# Reading a nanobody interface on a DUF982 protein

An arginine sits on a helix of our target, a DUF982 domain-containing protein, offering a partner both a charged tip and a long stem to rest against. Around it lies a mostly helical site that mixes hydrophobic and polar side chains. Our binder is a nanobody. All structures and binding outcomes here are computed predictions, not measurements.

Target sequence: MENGPDKGFQQPVVISLDQGGEPIAVRNTRQATDLLLTQWPARRGPRHRDAVDACLKVLDGHRSTVDARNAFIEAAEEAGILVGESAH

Starting nanobody: QVQLVESGGGLVQTGDSLRLSCAASGRTDDILLMGWFRQAPGKERELVAAITSGIGTKYYADFAKGRFTISRDNAKNMLYLRMSSLKPEDTAVYYCAAVSKFDPGSGNDFFDYWGQGTQVTVSS

Predicted complex (target, then binder):
């Protein structure tokens, strides 16, 4: 279990970057940050910025991966690419 | 509150290398992330690479992987982008940008601070 400032999510978040594209299981904060910064498909909204900020703070050791995961889910919902998640 | 000034752009040939520099000043201890963006005429601005404060985790766009290296010198508040194996499609204005803890104004822009840009032109 990665509950500290570590990068791993307790449960994957599943997204689809393209309509009809293969699902991606996002398993950790580094992967989430990479997607948010380099591959995010939609216009940048407030939830995208919140997710980047949360992920950066986790990588810097200031926040838990639970916070980053929750923010990432909200960004994926905003972009319309969320496929699956589990509640925590 | 944070000022960013790029330098090092210019005209080069296909296959050449070039290093861009970005000097940061002001409230630089509030920076969470620095990065390089580029914009070719008629195209959207796109991320090239980014590096976190703290431990310095690096992120690259797909087109940059294996050819470009982002780095920084915290003591000098300098950000660098070393570009190698340059291609004509790398021709663009390159911008230094930063994400800060401090929110100086309104707006939904992801990066809070931007330089004025430096032109890179890669000829055939």
């Amino acid at each position: 279990m990665e509950n500290g400032p570590d990068k791993g999510f307790q449960q994957p978040v599943v997204i689809s970057l393209d309509q009809g594209g293969e699902p991606i299981a996002v398993r950790n904060t580094r992967q989430a940050t990479d997607l948010l910064l380099t591959q995010w498909p939609a216009r940048r909204g407030p939830r995208h910025r919140d997710a980047v900020d949360a992920c950066l703070k986790v990588l810097d050791g200031h926040r838990s991966t639970v916070d980053a995961r929750n923010a990432f889910i909200e960004a994926a919902e905003e972009a319309g690419i969320l496929v699956g998640e589990s509640a925590h | 509150q944070v000022q960013l000034v790029e330098s090092g752009g210019g005209l080069v040939q296909t296959g050449d290398s070039l290093r861009l520099s970005c000097a940061a000043s002001g409230r630089t201890d509030d920076i969470l992330l620095m990065g390089w963006f580029r914009q070719a005429p008629g195209k959207e601005r796109e991320l090239v690479a980014a590096i976190t404060s703290g431990i310095g985790t690096k992120y690259y766009a797909d087109f940059a992987k294996g050819r470009f290296t982002i780095s920084r010198d915290n003591a000098k508040n300098m950000l660098y982008l070393r570009m190698s194996s340059l291609k004509p499609e790398d021709t663009a204005v390159y911008y230094c940008a930063a994400v800060s803890k401090f929110d100086p104004g309104s707006g939904n822009d992801f990066f809070d601070y931007w330089g004025q840009g430096t032109q890179v032109t890669v000829s055939s």

That arginine is the target's Arg49. Residues are numbered sequentially along each chain, not by an antibody scheme, and CDR1, CDR2 and CDR3 are the nanobody's variable loops. Each trial alters the parent sequence, meaning the best design so far, and is compared with it.

## Trial 1: D109W/F110V

Does the binder attach better after D109W/F110V? No, it is predicted to attach less well. In the parent's CDR3, Phe110 rests against the target's Leu37, Arg49 and Val52, while Asp109 grazes Arg49. The variant cannot be placed reliably on the target, and we cannot separate the effect of trading a charge for a bulky ring at 109 from that of shrinking 110.

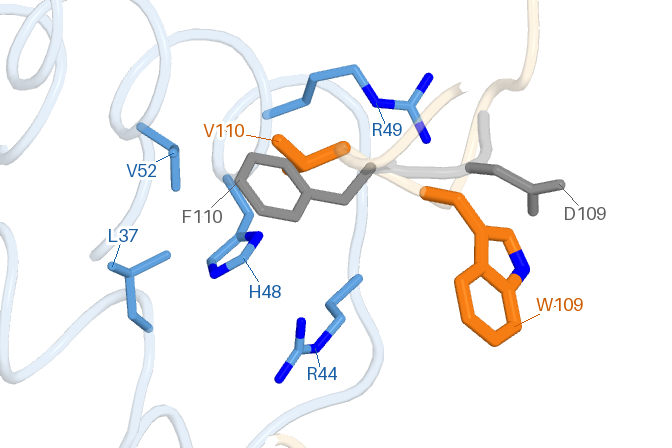
D109W/F110V laid onto the parent's pose, with old side chains gray, new ones orange and target residues, including Leu37, Arg49 and Val52, blue. Dashes in these pictures mark polar contacts in a single prediction; some don't hold up in repeat predictions, and the text doesn't count them.

## Trial 2: Y59F

What consequence does Y59F have for binding? Predicted binding becomes stronger, and this is the new parent sequence. Tyr59 in CDR2 lies against the target's Thr33, Asp34 and Leu37. Phenylalanine keeps these neighbours and adds Arg30, perhaps because the ring settles more easily without a hydroxyl. The binder's Thr57 also meets Arg30, and its Phe110 gains a backbone hydrogen bond to Arg49.

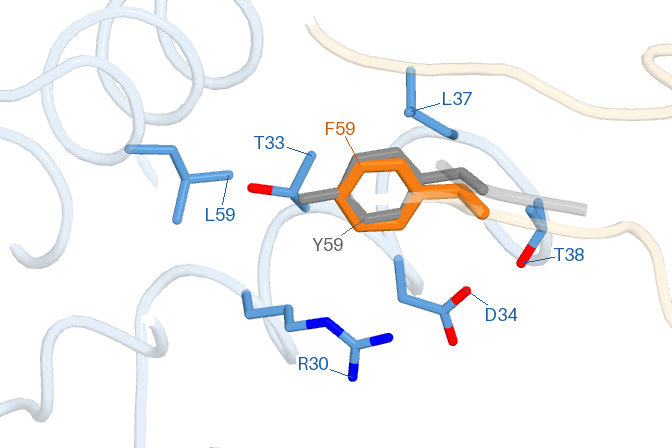
Y59F beside the target's Arg30, Thr33, Asp34 and Leu37.

## Trial 3: F59V/G105L

Can F59V/G105L be regarded as beneficial for engaging the target? No, it is predicted to be severely detrimental. No dependable pose emerges. Valine probably cannot cover the target patch from Arg30 to Leu37 as the ring does. However, CDR3 also loses the flexible Gly105, which brushes Arg49, so either substitution may contribute.

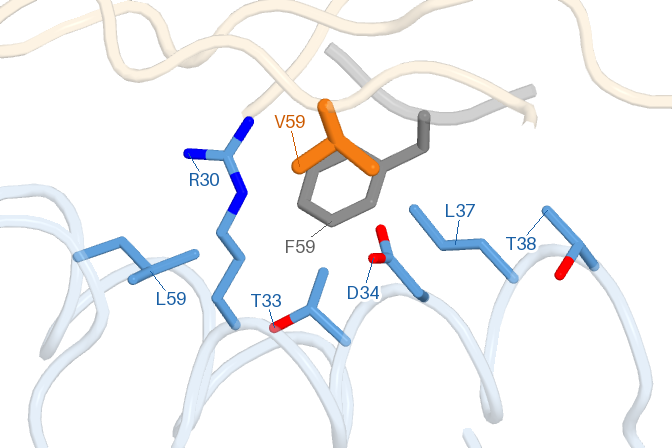
F59V with the target's Arg30, Thr33, Asp34 and Leu37.

## Trial 4: F59Y/D103E

Would you say the binder attaches better after F59Y/D103E? No, the modelled attachment is poorer. Tyrosine keeps the target's Thr33, Asp34 and Leu37, but both it and the binder's Thr57 lose Arg30. In CDR3, Asp103 only skims Arg49, and glutamate finds no lasting partner. Since F59Y undoes trial 2, the returning hydroxyl could be explanation enough.

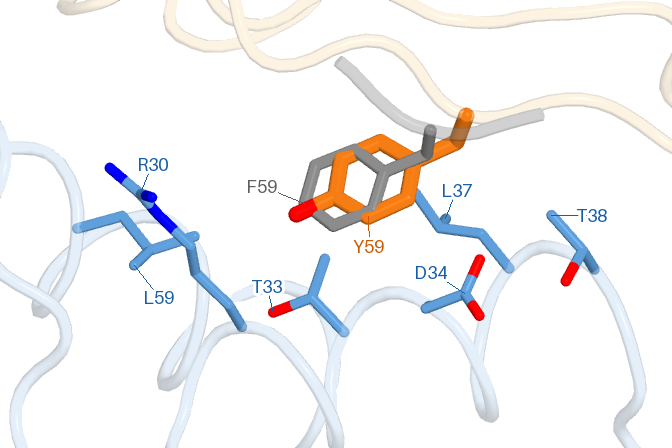
F59Y near the target's Arg30, Thr33, Asp34 and Leu37.

## Trial 5: F59I

What does F59I do to binding? Predicted binding becomes far weaker. Where Phe59 covers the target's Arg30, Thr33, Asp34 and Leu37, isoleucine leaves the binder without a reliable placement. Both side chains are hydrophobic, so this lone substitution suggests that shape matters, with a flat ring fitting the helix better than a branched chain.

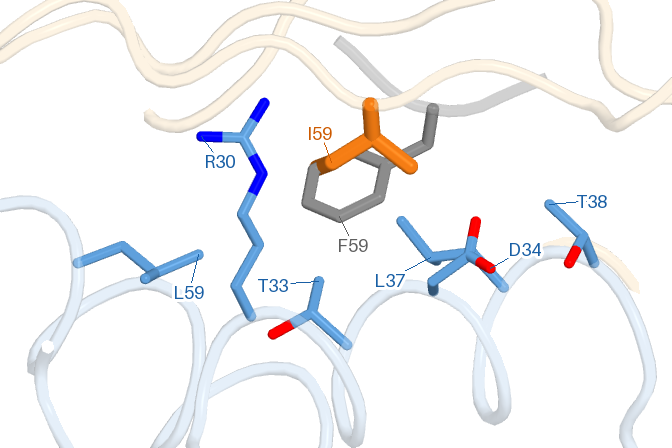
F59I and the target's Arg30, Thr33, Asp34 and Leu37.

## Trial 6: V99T

Is V99T beneficial for engaging the target? No, it is computed to be detrimental. Val99 in CDR3 lightly touches the target's Arg49 and Leu56, and threonine keeps only the former. Although the binder's Asp109 gains a backbone hydrogen bond to Arg49, its Leu32 loses the target's Lys57, and its Phe110 loses Leu37 and His48. Exchanging a methyl for a hydroxyl may unsettle the surrounding packing.

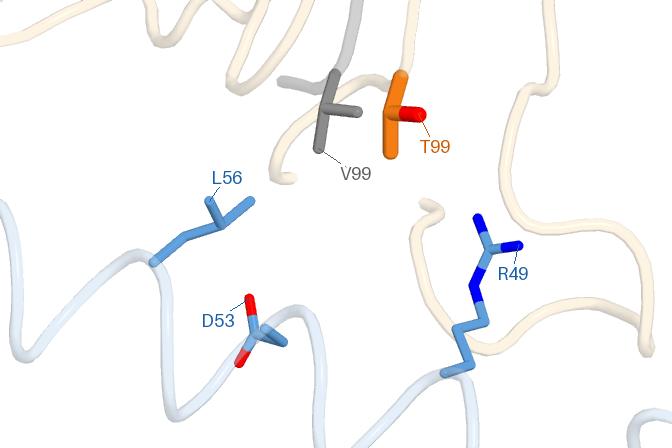
V99T beside the target's Arg49, Asp53 and Leu56.

## Trial 7: T57I

With T57I, does the binder attach better than before? Yes, it is predicted to, and the substitution joins the parent sequence. Thr57 in CDR2 contacts the target's Arg30, whereas isoleucine also reaches the target's Leu59. A longer, nonpolar side chain plausibly suits both that leucine and the arginine's stem. The binder's framework residue Leu47 also picks up the target's Thr38.

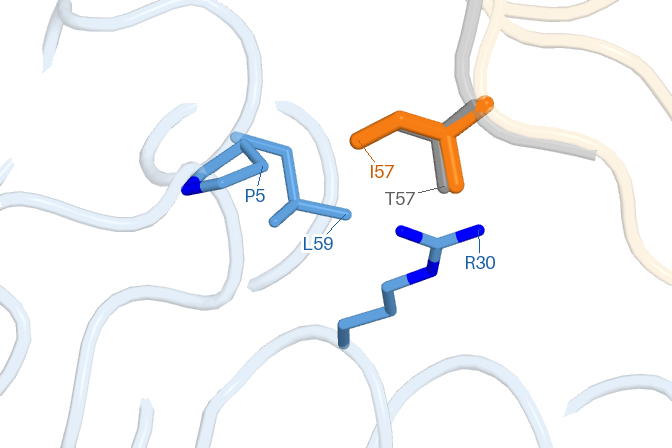
T57I with the target's Pro5, Arg30 and Leu59.

## Trial 8: L33M

What consequence does L33M have? Modelled binding becomes weaker. Leucine and methionine at this CDR1 position both meet the target's Leu37 and Leu56. Elsewhere, the binder's Lys58 gains a backbone hydrogen bond to Arg30 while its Phe110 loses His48. This exchange does not clearly explain the result, though methionine's greater flexibility may carry a cost.

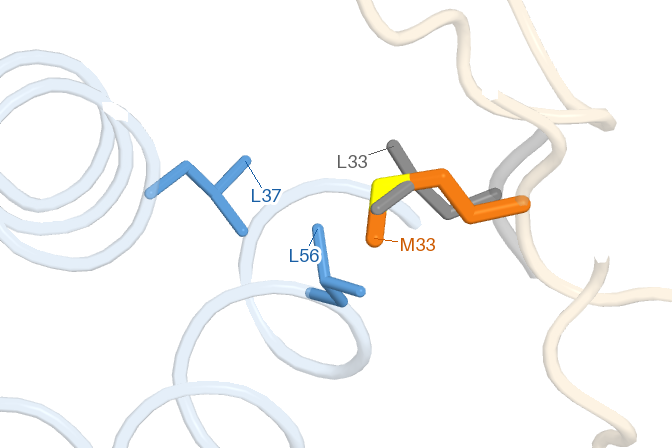
L33M near the target's Leu37 and Leu56.

## Trial 9: F59L/F110Y

Can we count F59L/F110Y as beneficial? No, the prediction is strongly unfavorable. In the parent sequence, Phe59 covers the target's Thr33, Asp34 and Leu37, while Phe110 lies among Leu37, His48, Arg49 and Val52. The variant has no trustworthy pose. Removing one ring or adding a hydroxyl to the other could disturb the packing around Leu37.

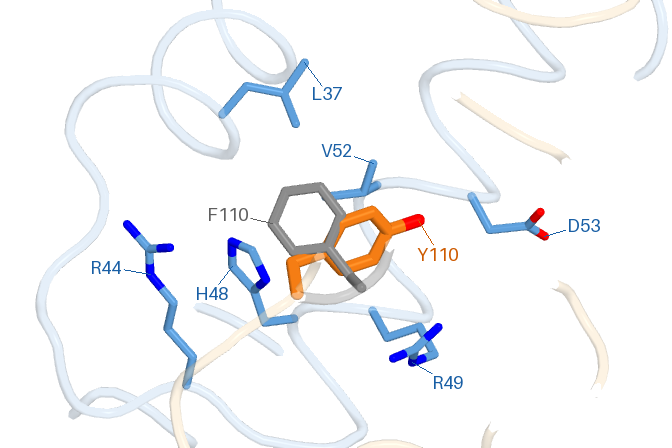
F110Y among the target's Leu37, His48, Arg49 and Val52.

## Trial 10: I57R

Does I57R make the binder attach better? No, it is expected to attach far less well. The binder's Ile57 leans on the target's Arg30 and Leu59, and with arginine no convincing arrangement is found. A likely reason is that a positive charge now faces both another arginine and a nonpolar leucine.

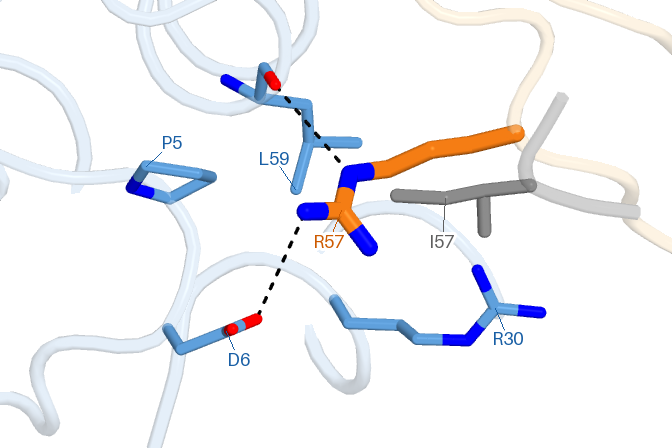
I57R with the target's Pro5, Asp6, Arg30 and Leu59.

## Trial 11: L33W

How does L33W affect binding? Computed binding becomes much weaker. The binder's Leu33 nestles against the target's Leu37 and Leu56, whereas the tryptophan variant cannot be positioned with confidence. Its double ring is probably too large. Taken with the methionine result, this suggests a space suited to leucine's size and shape.

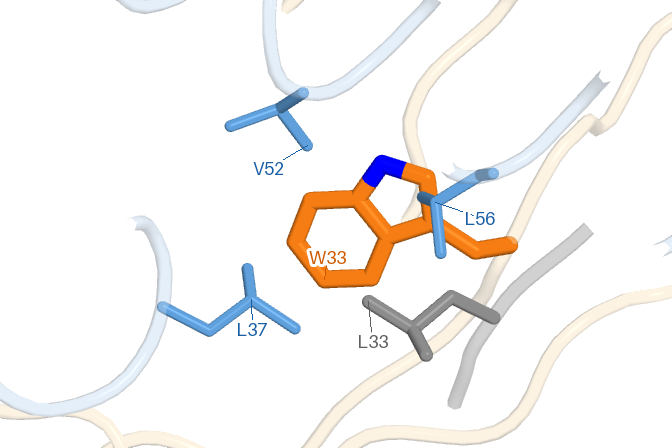
L33W beside the target's Leu37, Val52 and Leu56.

## Trial 12: P104R/F110V

Can P104R/F110V be regarded as beneficial? Yes, it is predicted to help, and both substitutions enter the parent sequence. Pro104 in CDR3 hardly reaches the target's Arg49. Arginine lies against it and forms a salt bridge with the target's Asp53, which may offset the closeness of like charges.

Val110 keeps only the target's Val52, giving up Leu37, His48 and Arg49, including the backbone hydrogen bond. Meanwhile, the binder's Gly107 gains such a bond to Arg49, and its Asn108 meets the target's Gly45 and Pro46. The loop seems to find a different grip, but neither substitution can take sole credit. Recall that F110V also appears in trial 1, with another partner and the opposite outcome.

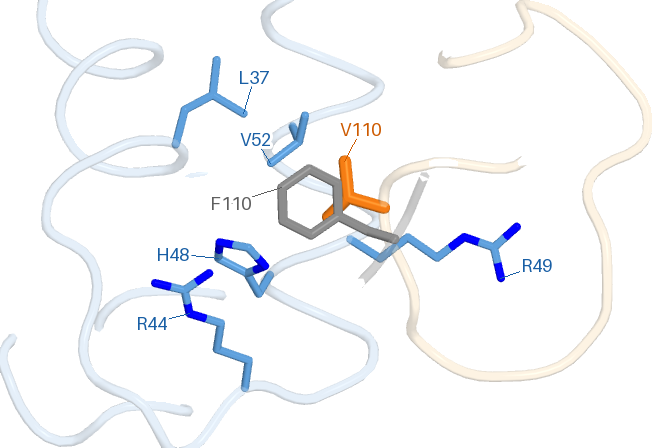
F110V with the target's Leu37, His48, Arg49 and Val52.

## Trial 13: F59D

After F59D, does the binder attach better? No, predicted attachment is far poorer. The ring that covers the target's Thr33, Asp34 and Leu37 is gone, and the pose becomes uncertain. Aspartate offers little nonpolar surface to Leu37 and may be repelled by Asp34.

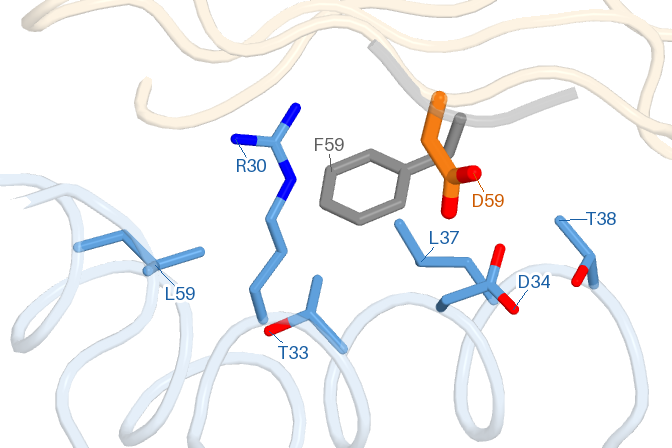
F59D near the target's Thr33, Asp34 and Leu37.

## Trial 14: K101R

What consequence does K101R have for binding? Essentially none is predicted, so the parent sequence keeps lysine. In CDR3, Lys101 makes a backbone hydrogen bond to the target's Lys57. Arginine instead forms a salt bridge with the target's Asp60, and the binder's Phe59 picks up Arg30. A new salt bridge need not be a net gain, and here it may merely replace the lost bond.

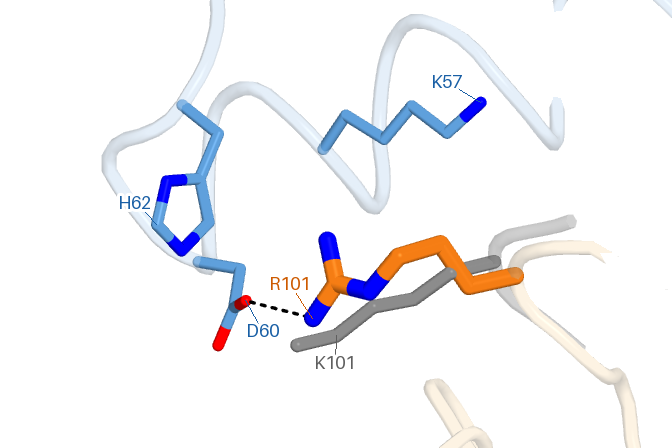
K101R beside the target's Lys57, Asp60 and His62.

## Trial 15: F59Q

Is F59Q good for engaging the target? No, it is modelled as highly detrimental. Glutamine keeps the target's Asp34 but loses the ring's contacts with Thr33 and Leu37. Because glutamine is neutral, charge repulsion is unlikely to be the whole story in trial 13. Both variants lack the broad aromatic face.

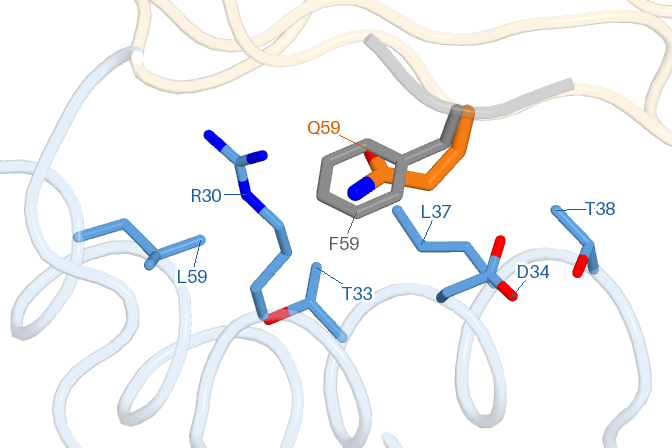
F59Q and the target's Thr33, Asp34 and Leu37.

## Trial 16: S106R

Would you expect better attachment after S106R? No, the prediction is about as before, and serine stays. Ser106 in CDR3 just grazes the target's Arg49, and arginine makes no persistent contact. The side chain probably points into solvent, where its size and charge matter little.

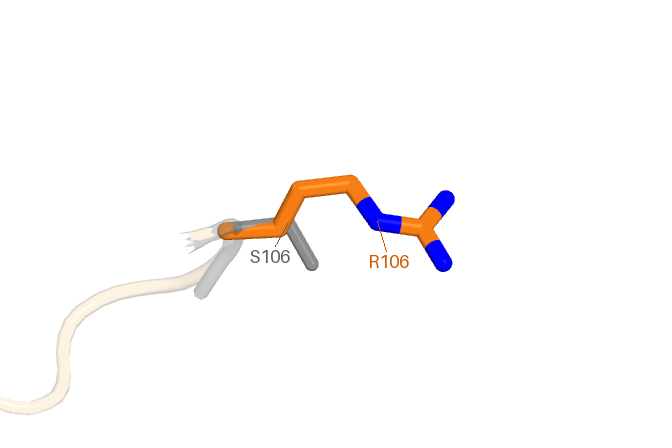
S106R, with no target residue close enough to be drawn.

## Trial 17: F59I/S100K

What happens to binding with F59I/S100K? It is predicted to become far weaker. Ile59 keeps the target's Leu37 but loses Thr33 and Asp34. In CDR3, Lys100 brushes Arg49, where serine has no stable contact. The binder's Val99 parts from Leu56, and its Arg104 from Arg49.

New backbone hydrogen bonds, from the binder's Gly54 to Asp60 and its Lys58 to Arg30, apparently do not compensate. Trial 5 makes F59I the likelier cause.

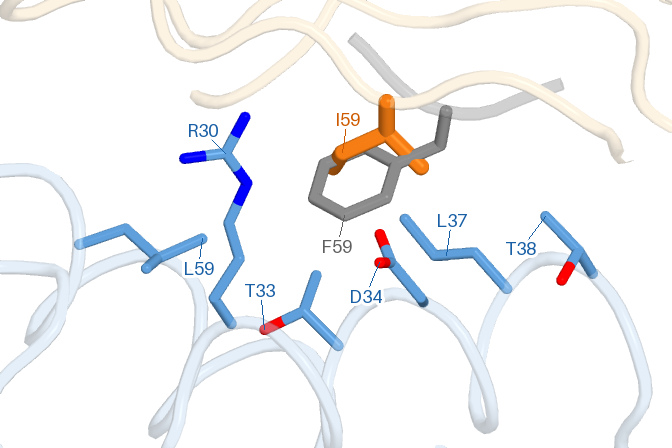
F59I beside the target's Thr33, Asp34 and Leu37.

## Trial 18: I57T/N108D

Can I57T/N108D be considered beneficial? No, it is predicted to be detrimental. Threonine at binder position 57 retains the target's Arg30 but loses its Leu59, mirroring trial 7. The binder's Asn108 rests on the target's Gly45 and Pro46, whereas aspartate only skims Arg44 and Gly45. Packing thins at both positions, so both may contribute.

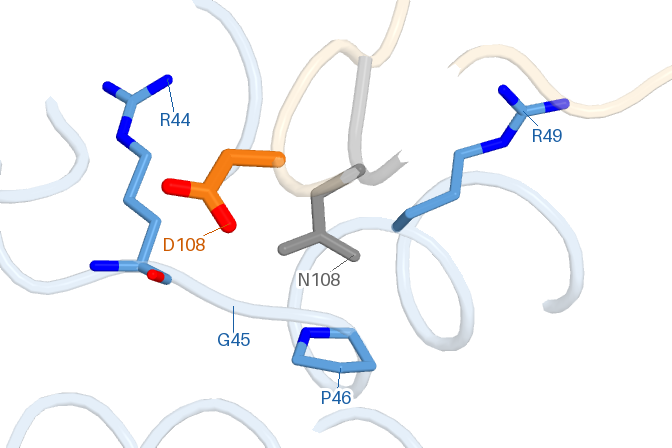
N108D near the target's Arg44, Gly45, Pro46 and Arg49.

## Trial 19: G105Q/D112S

Does the binder attach better with G105Q/D112S? No, computed attachment is about the same, and the parent sequence stands. In CDR3, Gln105 touches the target's Arg49 as lightly as glycine does. Ser112 gives up aspartate's salt bridge to Arg49, and the binder's Asp109 loses its backbone hydrogen bond there. New packing, of the binder's Ile57 on Pro5 and its Val110 on Arg49, may balance these losses.

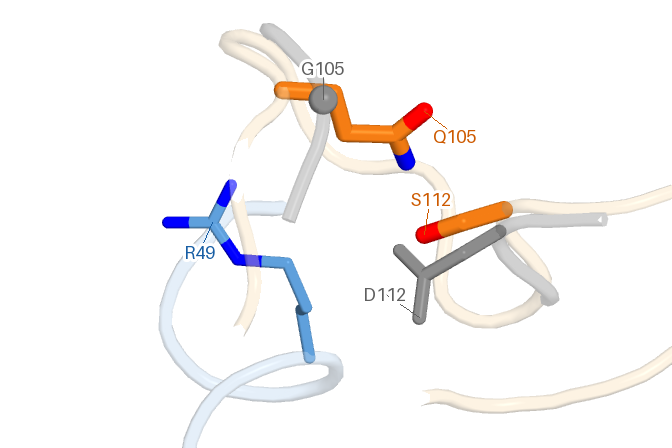
G105Q/D112S with the target's Arg49.

## What this target wants from a binder

The best design comes from trial 12 and carries T57I/Y59F/P104R/F110V. It is predicted to bind far better than the starting nanobody, with a confidently modelled interface.

Final sequence: QVQLVESGGGLVQTGDSLRLSCAASGRTDDILLMGWFRQAPGKERELVAAITSGIGIKFYADFAKGRFTISRDNAKNMLYLRMSSLKPEDTAVYYCAAVSKFDRGSGNDVFDYWGQGTQVTVSS

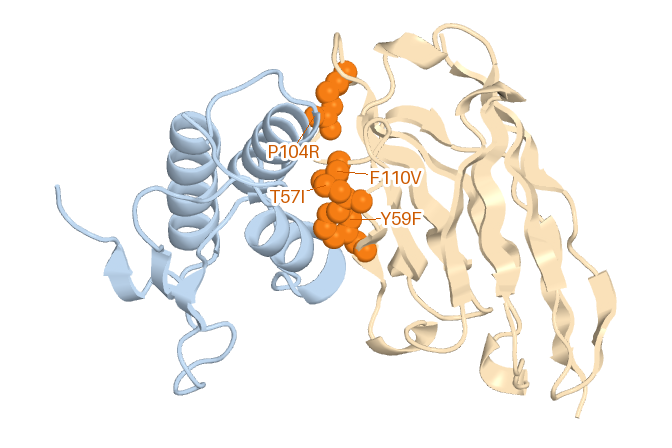
The whole final complex, with the target pale blue, the binder pale orange and the side chains of T57I/Y59F/P104R/F110V as orange spheres.

The predictions favor a hydrophobic core around the target's Leu37 and Leu56. The clearest preference is for phenylalanine at binder position 59, lying across Thr33, Asp34 and Leu37. Tyrosine is second best, and every variant tried without a ring there fares far worse. Isoleucine is favored at binder position 57, where it spans the target's Arg30 and Leu59, as are leucine at 33 and valine at 99. The binder's Leu32 and Leu47 extend this surface but remain untested.

Around the target's Arg49, the predictions favor a largely polar CDR3 with Arg104 and Val110 taken together. Arg104 pairs with the target's Asp53, Val110 meets Val52, and Asn108 rests on the loop at Gly45 and Pro46. The binder's Gly107, Asp109 and Asp112 hold Arg49 through backbone hydrogen bonds and a salt bridge, although that bridge appears dispensable. The substitutions in trials 14, 16 and 19 suggest some freedom at positions 101, 105, 106 and 112.

The binder choices that the predictions discourage are a nonaromatic residue at 59, arginine at 57, methionine or tryptophan at 33, and threonine at 99.